The target is an archaeal Trm112 family protein: MREGFRIKRKLMDILACPIDKYYPLELHVFEEKEEIVEGLIVCPKCLRWYPIRDEIPEMLPDELREEKDDLPFLEKWKDRIPKKILLEGKPFNLRKKAET

The starting binder is an antibody Fv: VH: EVQLVQSGGGLVKPGGSLRLSCAASGIIIRFYYMSWVRQAPGKGLEWVSVIFTDGSTKYADSVKGRFTISRDNSKNTLYLQMNSLRAEDTAVYYCARSPVFFPNLILFDYWGQGTLVTVSS VL: DIQMTQSPSSLSASVGDRVTITCRASQSVSYALNWYQQKPGKAPKLLIYAAKFLYSGVPSRFSGSGSETEFTLTISSLHPDDFATYYCQQGSDNYPLTFGQGTKVEIK

The two are predicted to dock like this:
């Protein structure tokens, strides 16, 4: 996993949504040392979000996303994640919990 | 732990056929662009073919009509069917993966170990 | 087709030397230029992508620069592990994808 593409702010200039090819994407940094350790990449067109976990961006198609991994990530960073993504983000969001 | 393990090479006479295989683990190849790249002995690298995520394909002019790239998603395996082989097709053949989140950039971040194909009388 | 021309075709250098390899495209490829290292009997390894970004795990002594038609790979201080052949590759959406002819870096 450390052999890969680490997200740099300048890399956002060439990064597009793998689903709808929309550019530019939004970068939200939650934790940064020499590299961005934790963060969120958002497509503002389709509202899909892609976590950065332990320096690795996980830009996966919906079929490979798992609720058991995605929901805890949203909960952990909910104070830093835009409300639109928390409520309407894809493929998973916190709307069901907000309704209870 | 991404691995691309190749098989299917060997010695074949001109006009013959071979099918190369590239079995993937640690990634699911239907979500990526997959290519074949070859290297003739003592020479540089030459791109041969690509299969895109939607199943469409492209080929180098030197192999069009003779080679067919395909994949079997249930086996997570990429193939190159090579027909009407010529001496100039002699090379080490590599399979390679390209990520899809750079829409204006094609690169090869994972490579198989290479398979030698020798076309000789 | 976009031809990629590397310079030099080979060079001899000592450990600690600064090494510069250039790659010229016959037409603009914007930033879509990648660099690979290959050792005998092994597959190529990605070093630099999009002209200037270092692939994860690649030592920081490697750097890339350039755009459009002229690109440079630099090794700031050559290590024994760096004796290899280096290839540039244009990765624009202009098929066929093409590689430079390679630059062999040998021990002096």
């Amino acid at each position: 996993m450390r052999e890969g593409f680490r997200i740099k702010r300048k890399l956002m200039d060439i990064l597009a949504c793998p689903i709808d090819k929309y550019y530019p994407l939004e970068l939200h940094v939650f934790e940064e040392k020499e590299e961005i350790v934790e963060g969120l990449i958002v497509c503002p067109k389709c509202l899909r979000w892609y976590p950065i976990r332990d320096e690795i961006p996980e830009m996966l198609p919906d079929e490979l996303r798992e609720e058991k991994d995605d929901l805890p990530f949203l909960e952990k960073w909910k104070d830093r994640i835009p409300k639109k993504i928390l409520l309407e983000g894809k493929p998973f969001n916190l709307r069901k919990k907000a309704e209870t | 732990e991404v691995q691309l393990v190749q098989s299917g090479g060997g010695l074949v006479k001109p006009g013959g056929s071979l099918r190369l295989s590239c079995a993937a683990s640690g990634i699911i190849i239907r979500f990526y662009y997959m290519s074949w790249v070859r290297q003739a002995p003592g020479k540089g690298l030459e791109w041969v073919s690509v299969i895109f995520t939607d199943g469409s394909t492209k080929y180098a002019d030197s192999v069009k009509g003779r080679f067919t790239i395909s994949r079997d998603n249930s086996k997570n395996t990429l193939y190159l069917q090579m027909n009407s082989l010529r001496a100039e097709d002699t090379a080490v053949y590599y399979c390679a993966r390209s990520p899809v989140f750079f829409p204006n950039l094609i690169l090869f971040d994972y490579w198989g170990q290479g398979t030698l194909v020798t076309v000789s009388s | 087709d976009i031809q990629m021309t590397q310079s030099p075709s080979s060079l001899s250098a000592s450990v600690g030397d600064r090494v510069t390899i250039t790659c010229r495209a016959s037409q603009s490829v914007s930033y879509a230029l990648n660099w690979y290292q290959q050792k005998p009997g092994k597959a190529p390894k990605l070093l630099i992508y999009a002209a200037k970004f270092l692939y994860s795990g690649v030592p920081s002594r490697f750097s890339g620069s350039g755009s459009e038609t002229e690109f440079t790979l630099t090794i700031s201080s050559l290590h024994p592990d760096d004796f290899a052949t280096y290839y540039c590759q244009q990765g624009s959406d202009n098929y066929p994808l093409t590689f430079g002819q390679g630059t062999k870096v040998e021990i002096k």

H: and L: mark the binder's heavy and light chains, each numbered sequentially, and residues without a prefix belong to the target. All structures and outcomes here come from computation, not measurement.

The site is largely hydrophobic. It includes G4 and F5 in an N-terminal loop, K10, L11 and I14 in a helix, and L15 and A16 just beyond. CDR-H3 and CDR-L2 cover much of this surface, while CDR-H1 rests on a second patch formed by P61, E63 and L64.

## Round 1: L:Y55

L:Y55R, in CDR-L2, is predicted to weaken binding. The tyrosine lies against G4 and F5, whereas arginine only grazes them. A flexible, charged chain is probably a poor substitute for a flat ring here, even though L:S56 gains a hydrogen bond to the G4 backbone. The starting design stays.

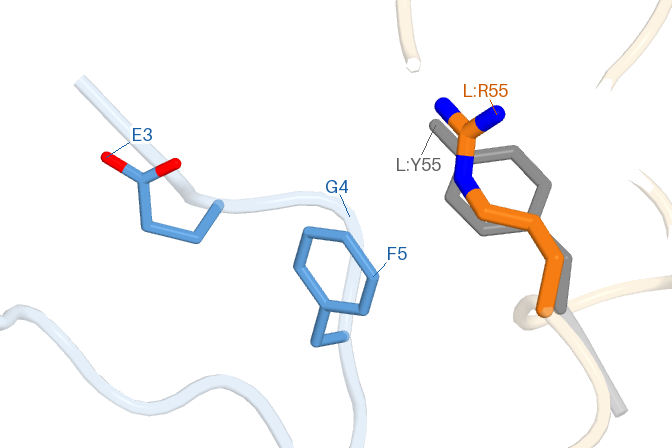
L:Y55R near E3, G4 and F5, with the old side chain gray, the new one orange and target residues blue. Each close-up shows one of several predicted models, with close polar atoms joined by dashes; the text counts only contacts that most of the models share.

## Round 2: H:F101 and H:L107

H:F101I and H:L107I, both in CDR-H3, leave predicted binding about the same. H:I101 trades contact with F5 for P18, keeping L15, M59 and the backbone hydrogen bond to A16. H:I107 meets F5 as the leucine did. Both positions seem to tolerate another hydrophobic shape, but neither replacement is kept.

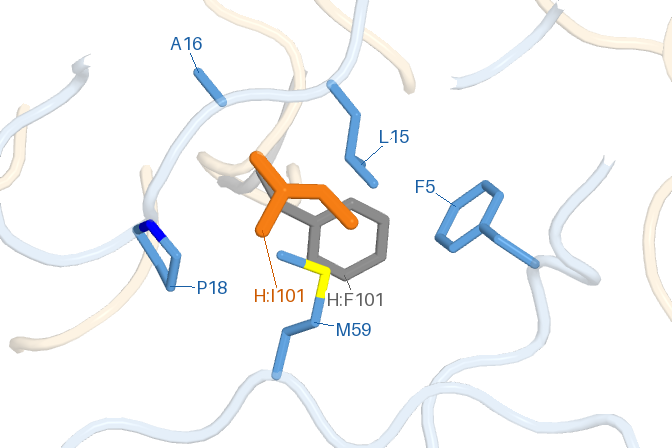
H:F101I with target residues F5, L15, A16, P18 and M59.

## Round 3: L:Y55 and L:S92

With L:Y55F and L:S92D, predicted binding is essentially unchanged. Phenylalanine still covers G4 and F5, suggesting that the tyrosine's hydroxyl is dispensable. Position L:92, in CDR-L3, has no lasting contact with the target either way. The starting design remains in place.

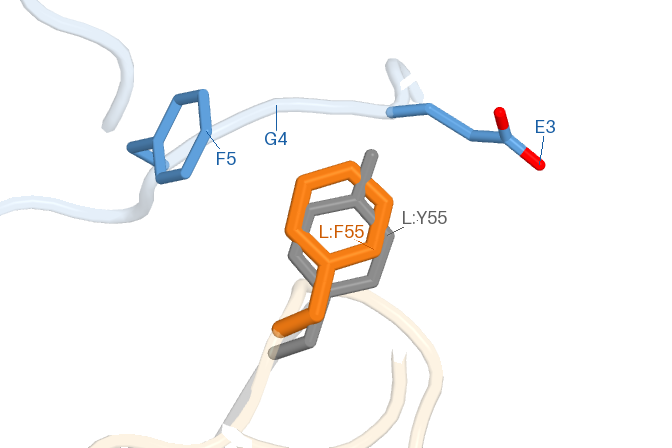
L:Y55F beside target residues E3, G4 and F5.

## Round 4: L:K52

L:K52D is predicted to strengthen binding. The original CDR-L2 lysine puts a positive charge close to the target's K10, and aspartate forms a salt bridge with it instead. Turning repulsion into attraction is the likely source of the gain. This becomes the best design so far.

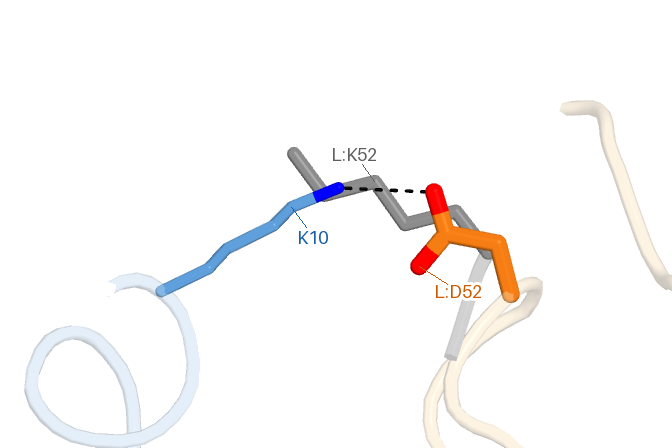
L:K52D and the target's K10.

## Round 5: H:Y33 and H:F102

Predicted binding is weaker with H:Y33R and H:F102I. In CDR-H3, H:F102 spans F5, L11, I14 and L15, but isoleucine reaches only I14. In CDR-H1, H:Y33 loses a marginal contact with K21. The lost hydrophobic packing looks more important, though this pair cannot separate the effects. Both are dropped.

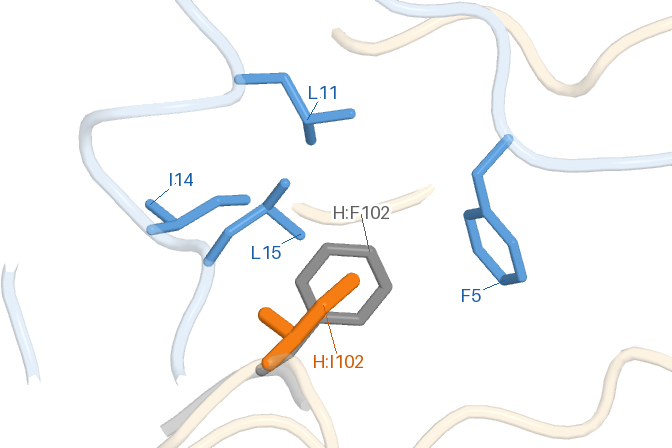
H:F102I among target residues F5, L11, I14 and L15.

## Round 6: H:F102 and L:Y55

Together, H:F102L and L:Y55L are predicted to weaken binding. H:L102 retains F5, I14 and L15 but misses L11, and L:L55 still meets G4 and F5. Next door, L:S56 loses its contact with E3 and a hydrogen bond to the R2 backbone. Leucines may cover these surfaces less fully than rings do, and the pair is set aside.

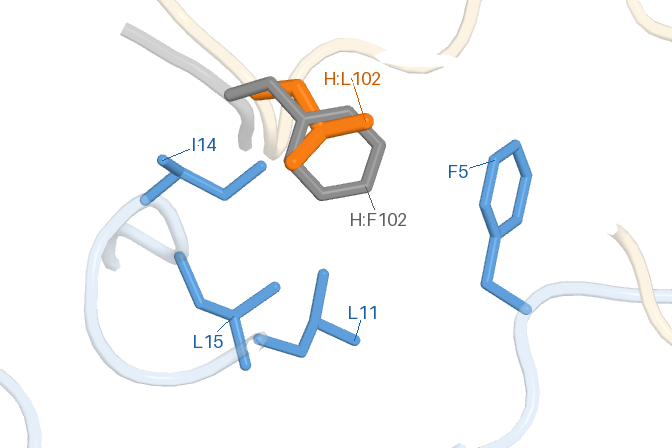
H:F102L with target residues F5, L11, I14 and L15.

## Round 7: L:D52 and L:Y55

L:D52E with L:Y55A gives weaker predicted binding. Glutamate preserves the salt bridge to K10, but alanine loses touch with G4 and F5. H:P99, H:L107 and H:D109 also lose F5, so the tyrosine may help hold that target loop in place. A new hydrogen bond from H:Y32 and a salt bridge from H:R97, both to E3, apparently fail to compensate. Neither replacement is kept.

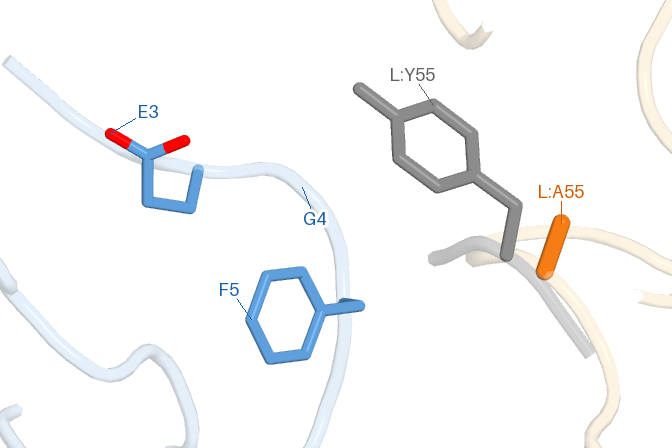
L:Y55A near target residues E3, G4 and F5.

## Round 8: H:F102

On its own, H:F102I is predicted to weaken binding. Isoleucine touches F5 and I14 but gives up L11 and L15. This replacement is therefore harmful without the second change of round 5, probably because a shorter, branched side chain cannot span the patch. The phenylalanine stays.

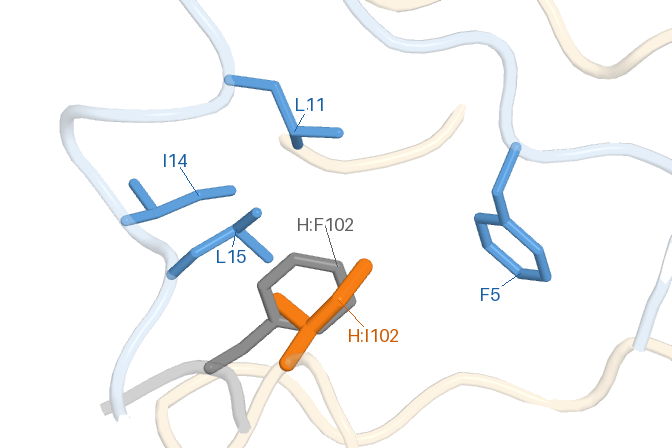
H:F102I against target residues F5, L11, I14 and L15.

## Round 9: H:R30 and L:S92

Predicted binding is stronger with H:R30L and L:S92T. The CDR-H1 arginine only brushes E63, and neither new residue makes a consistent contact with the target. The contacts do not explain the gain, and neither replacement can be credited alone. Both join L:K52D in the best design so far.

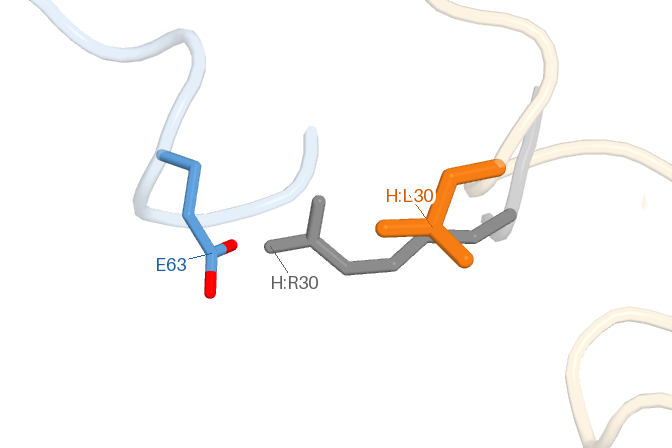
H:R30L and the target's E63.

## Round 10: H:F31 and H:Y33

H:F31Y and H:Y33V make predicted binding much weaker. H:Y31 meets P61, E63 and L64 just as phenylalanine did, while H:V33 loses the faint K21 contact. Farther away, L:Y31 loses I14 and L:S56 loses its hydrogen bond to the G4 backbone. Those distant losses hint at a shift in how the antibody sits, but its cause is unclear. The pair is discarded.

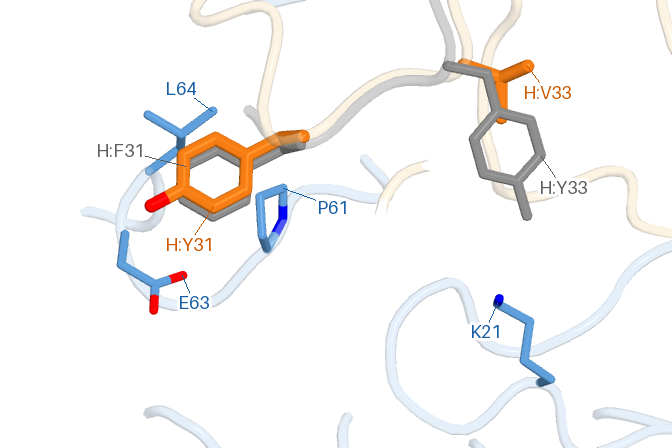
H:F31Y and H:Y33V with target residues K21, P61, E63 and L64.

## Round 11: H:F101 and H:P103

With H:F101I and H:P103R, predicted binding is much stronger. H:P103 simply rests on A16. Arginine instead lies against I14 and Y23, hydrogen-bonds to the D13 backbone, and makes a backbone-to-backbone hydrogen bond with I14. Unlike proline, it has a backbone NH to donate, as well as a long side chain that can both pack and bond.

H:I101 keeps L15, M59 and the A16 hydrogen bond, but not F5 or P18. Elsewhere, H:Y110 gains contact with E3, while H:F102 loses L11 and L:F53 loses I14. Since H:F101I was part of a neutral pair in round 2, the arginine is the likelier contributor, though it is not tested alone. Both are carried into the best design so far.

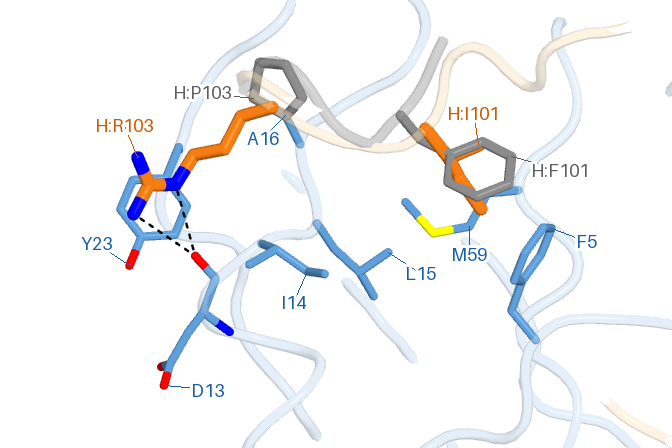
H:F101I and H:P103R with target residues F5, D13, I14, L15, A16, Y23 and M59.

## Round 12: H:Y32 and H:F102

H:Y32T and H:F102N are predicted to weaken binding greatly. Beforehand, H:Y32 in CDR-H1 skims L60 and L64, and H:F102 sits against F5, I14 and L15. The variant cannot be placed reliably on the target, so its contacts are unknown. A small polar amide plausibly suits that hydrophobic patch poorly, but the threonine may contribute too. Neither is retained.

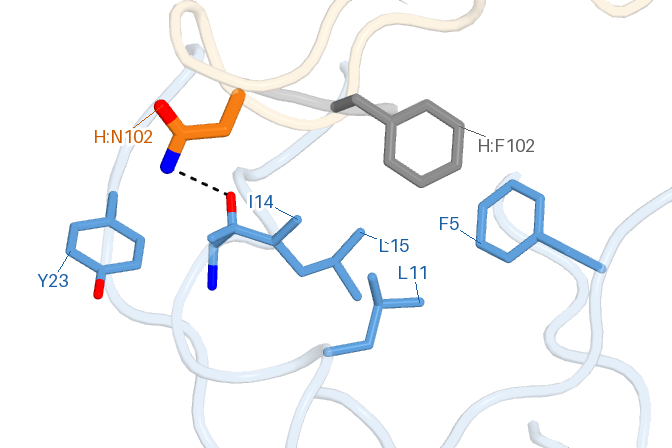
H:F102N with target residues F5, L11, I14, L15 and Y23.

## Round 13: H:F102

Predicted binding is far weaker with H:F102R alone. Again, no trustworthy arrangement of the complex emerges. Burying a charge where the ring met F5, I14 and L15 would be costly, which may explain why arginine fares badly just one position from H:R103. The round 11 design stands.

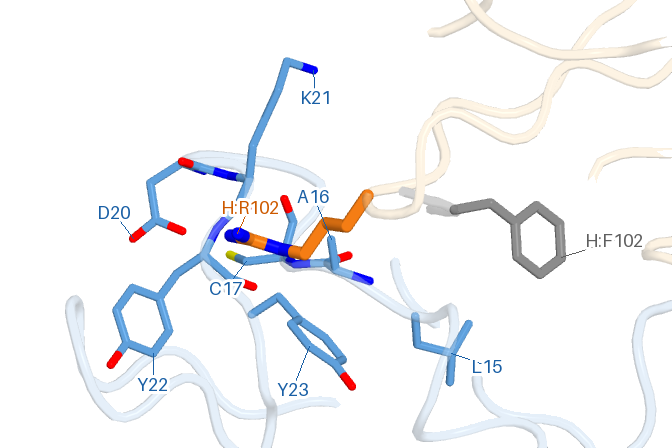
H:F102R laid onto the earlier design's pose, with target residues L15, A16, C17, D20, K21, Y22 and Y23.

## Round 14: H:F31 and L:Y49

The pair H:F31W and L:Y49W leaves predicted binding much weaker. H:W31 still touches P61, E63 and L64, and L:W49, a framework position, still touches F5 and L11. With the same partners throughout, the contacts offer no explanation, although the larger rings might crowd the interface. Both are dropped.

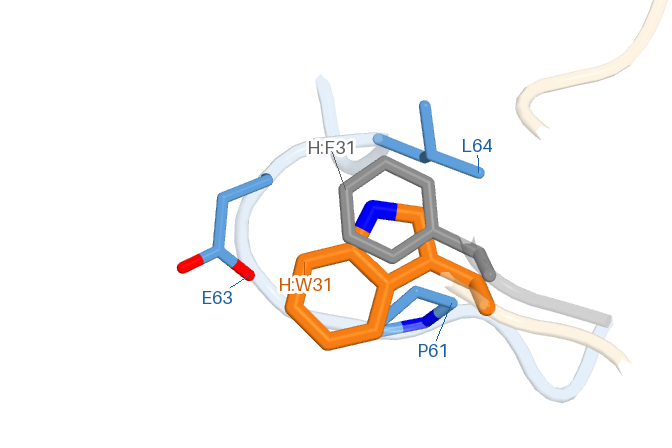
H:F31W beside target residues P61, E63 and L64.

## Round 15: H:I101 and H:L105

H:I101M and H:L105W, both in CDR-H3, are predicted to weaken binding sharply. Methionine keeps the isoleucine's contacts and adds F5, and tryptophan presses on I14, which leucine hardly reached. L:F53 gains K8, while L:Y31 loses I14. The tryptophan may displace L:Y31, but that is uncertain. Added contacts evidently do not guarantee a better fit, and the pair is not kept.

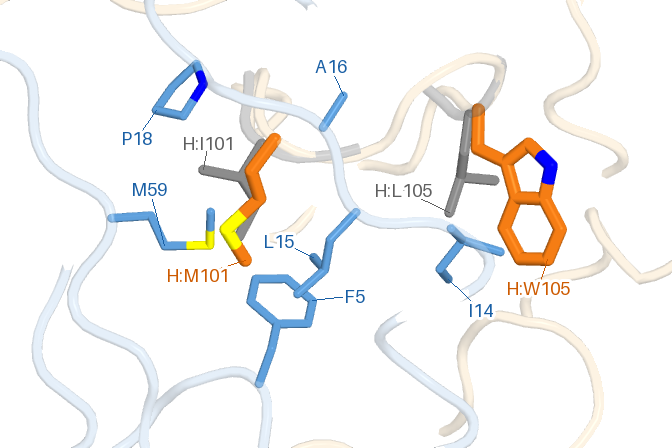
H:I101M and H:L105W with target residues F5, I14, L15, A16, P18 and M59.

## Round 16: H:F102

H:F102I, now with H:R103 beside it, gives weaker predicted binding. Isoleucine holds F5 and I14 but loses L15, as in round 8, and L:F53 regains I14. The improved loop still appears to need the reach of phenylalanine, which stays.

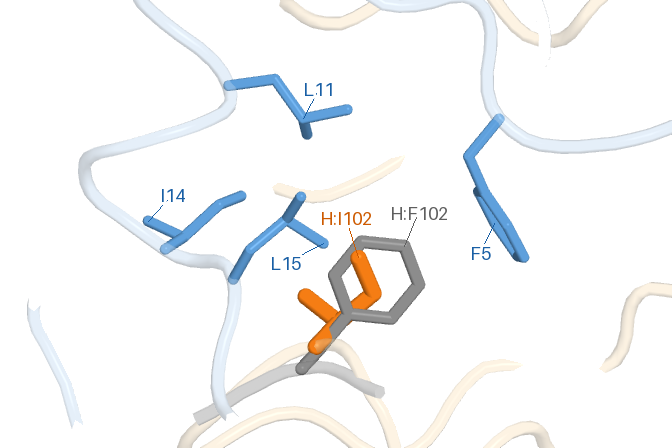
H:F102I amid target residues F5, L11, I14 and L15.

## What the predictions favor

The best design overall comes from round 11 and carries H:R30L, H:F101I, H:P103R, L:K52D and L:S92T. Its interface is modelled with confidence, and its predicted binding is much stronger than at the start.

Its sequence is: VH: EVQLVQSGGGLVKPGGSLRLSCAASGIIILFYYMSWVRQAPGKGLEWVSVIFTDGSTKYADSVKGRFTISRDNSKNTLYLQMNSLRAEDTAVYYCARSPVIFRNLILFDYWGQGTLVTVSS VL: DIQMTQSPSSLSASVGDRVTITCRASQSVSYALNWYQQKPGKAPKLLIYAADFLYSGVPSRFSGSGSETEFTLTISSLHPDDFATYYCQQGTDNYPLTFGQGTKVEIK

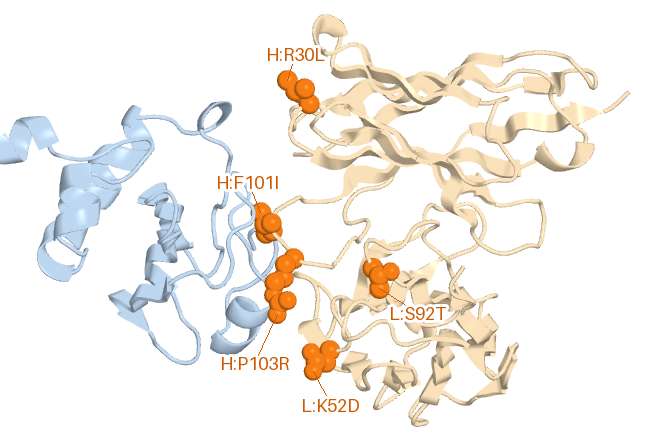
The whole final complex, with the target pale blue, the binder pale orange and side chains that differ from the start as orange spheres.

The predictions favor a hydrophobic center, with phenylalanine at H:102 against F5, I14 and L15. Every variant lacking that ring fares worse, especially those with a polar or charged substitute. H:101 accepts isoleucine or phenylalanine against L15 and M59, with its backbone bonded to A16. An aromatic ring at L:55, tyrosine or phenylalanine, suits G4 and F5.

Around that center, the predictions favor an acidic residue at L:52 facing K10 and, most likely, arginine at H:103 reaching Y23 and the backbone of D13 and I14. H:L30 and L:T92 help as a pair for reasons the contacts do not reveal.

Avoid a positive charge beside K10, and avoid giving up the rings at H:102 and L:55. Be wary of extra bulk at H:31, L:49 and H:105, where larger residues appear only in paired replacements but always with much weaker predicted binding.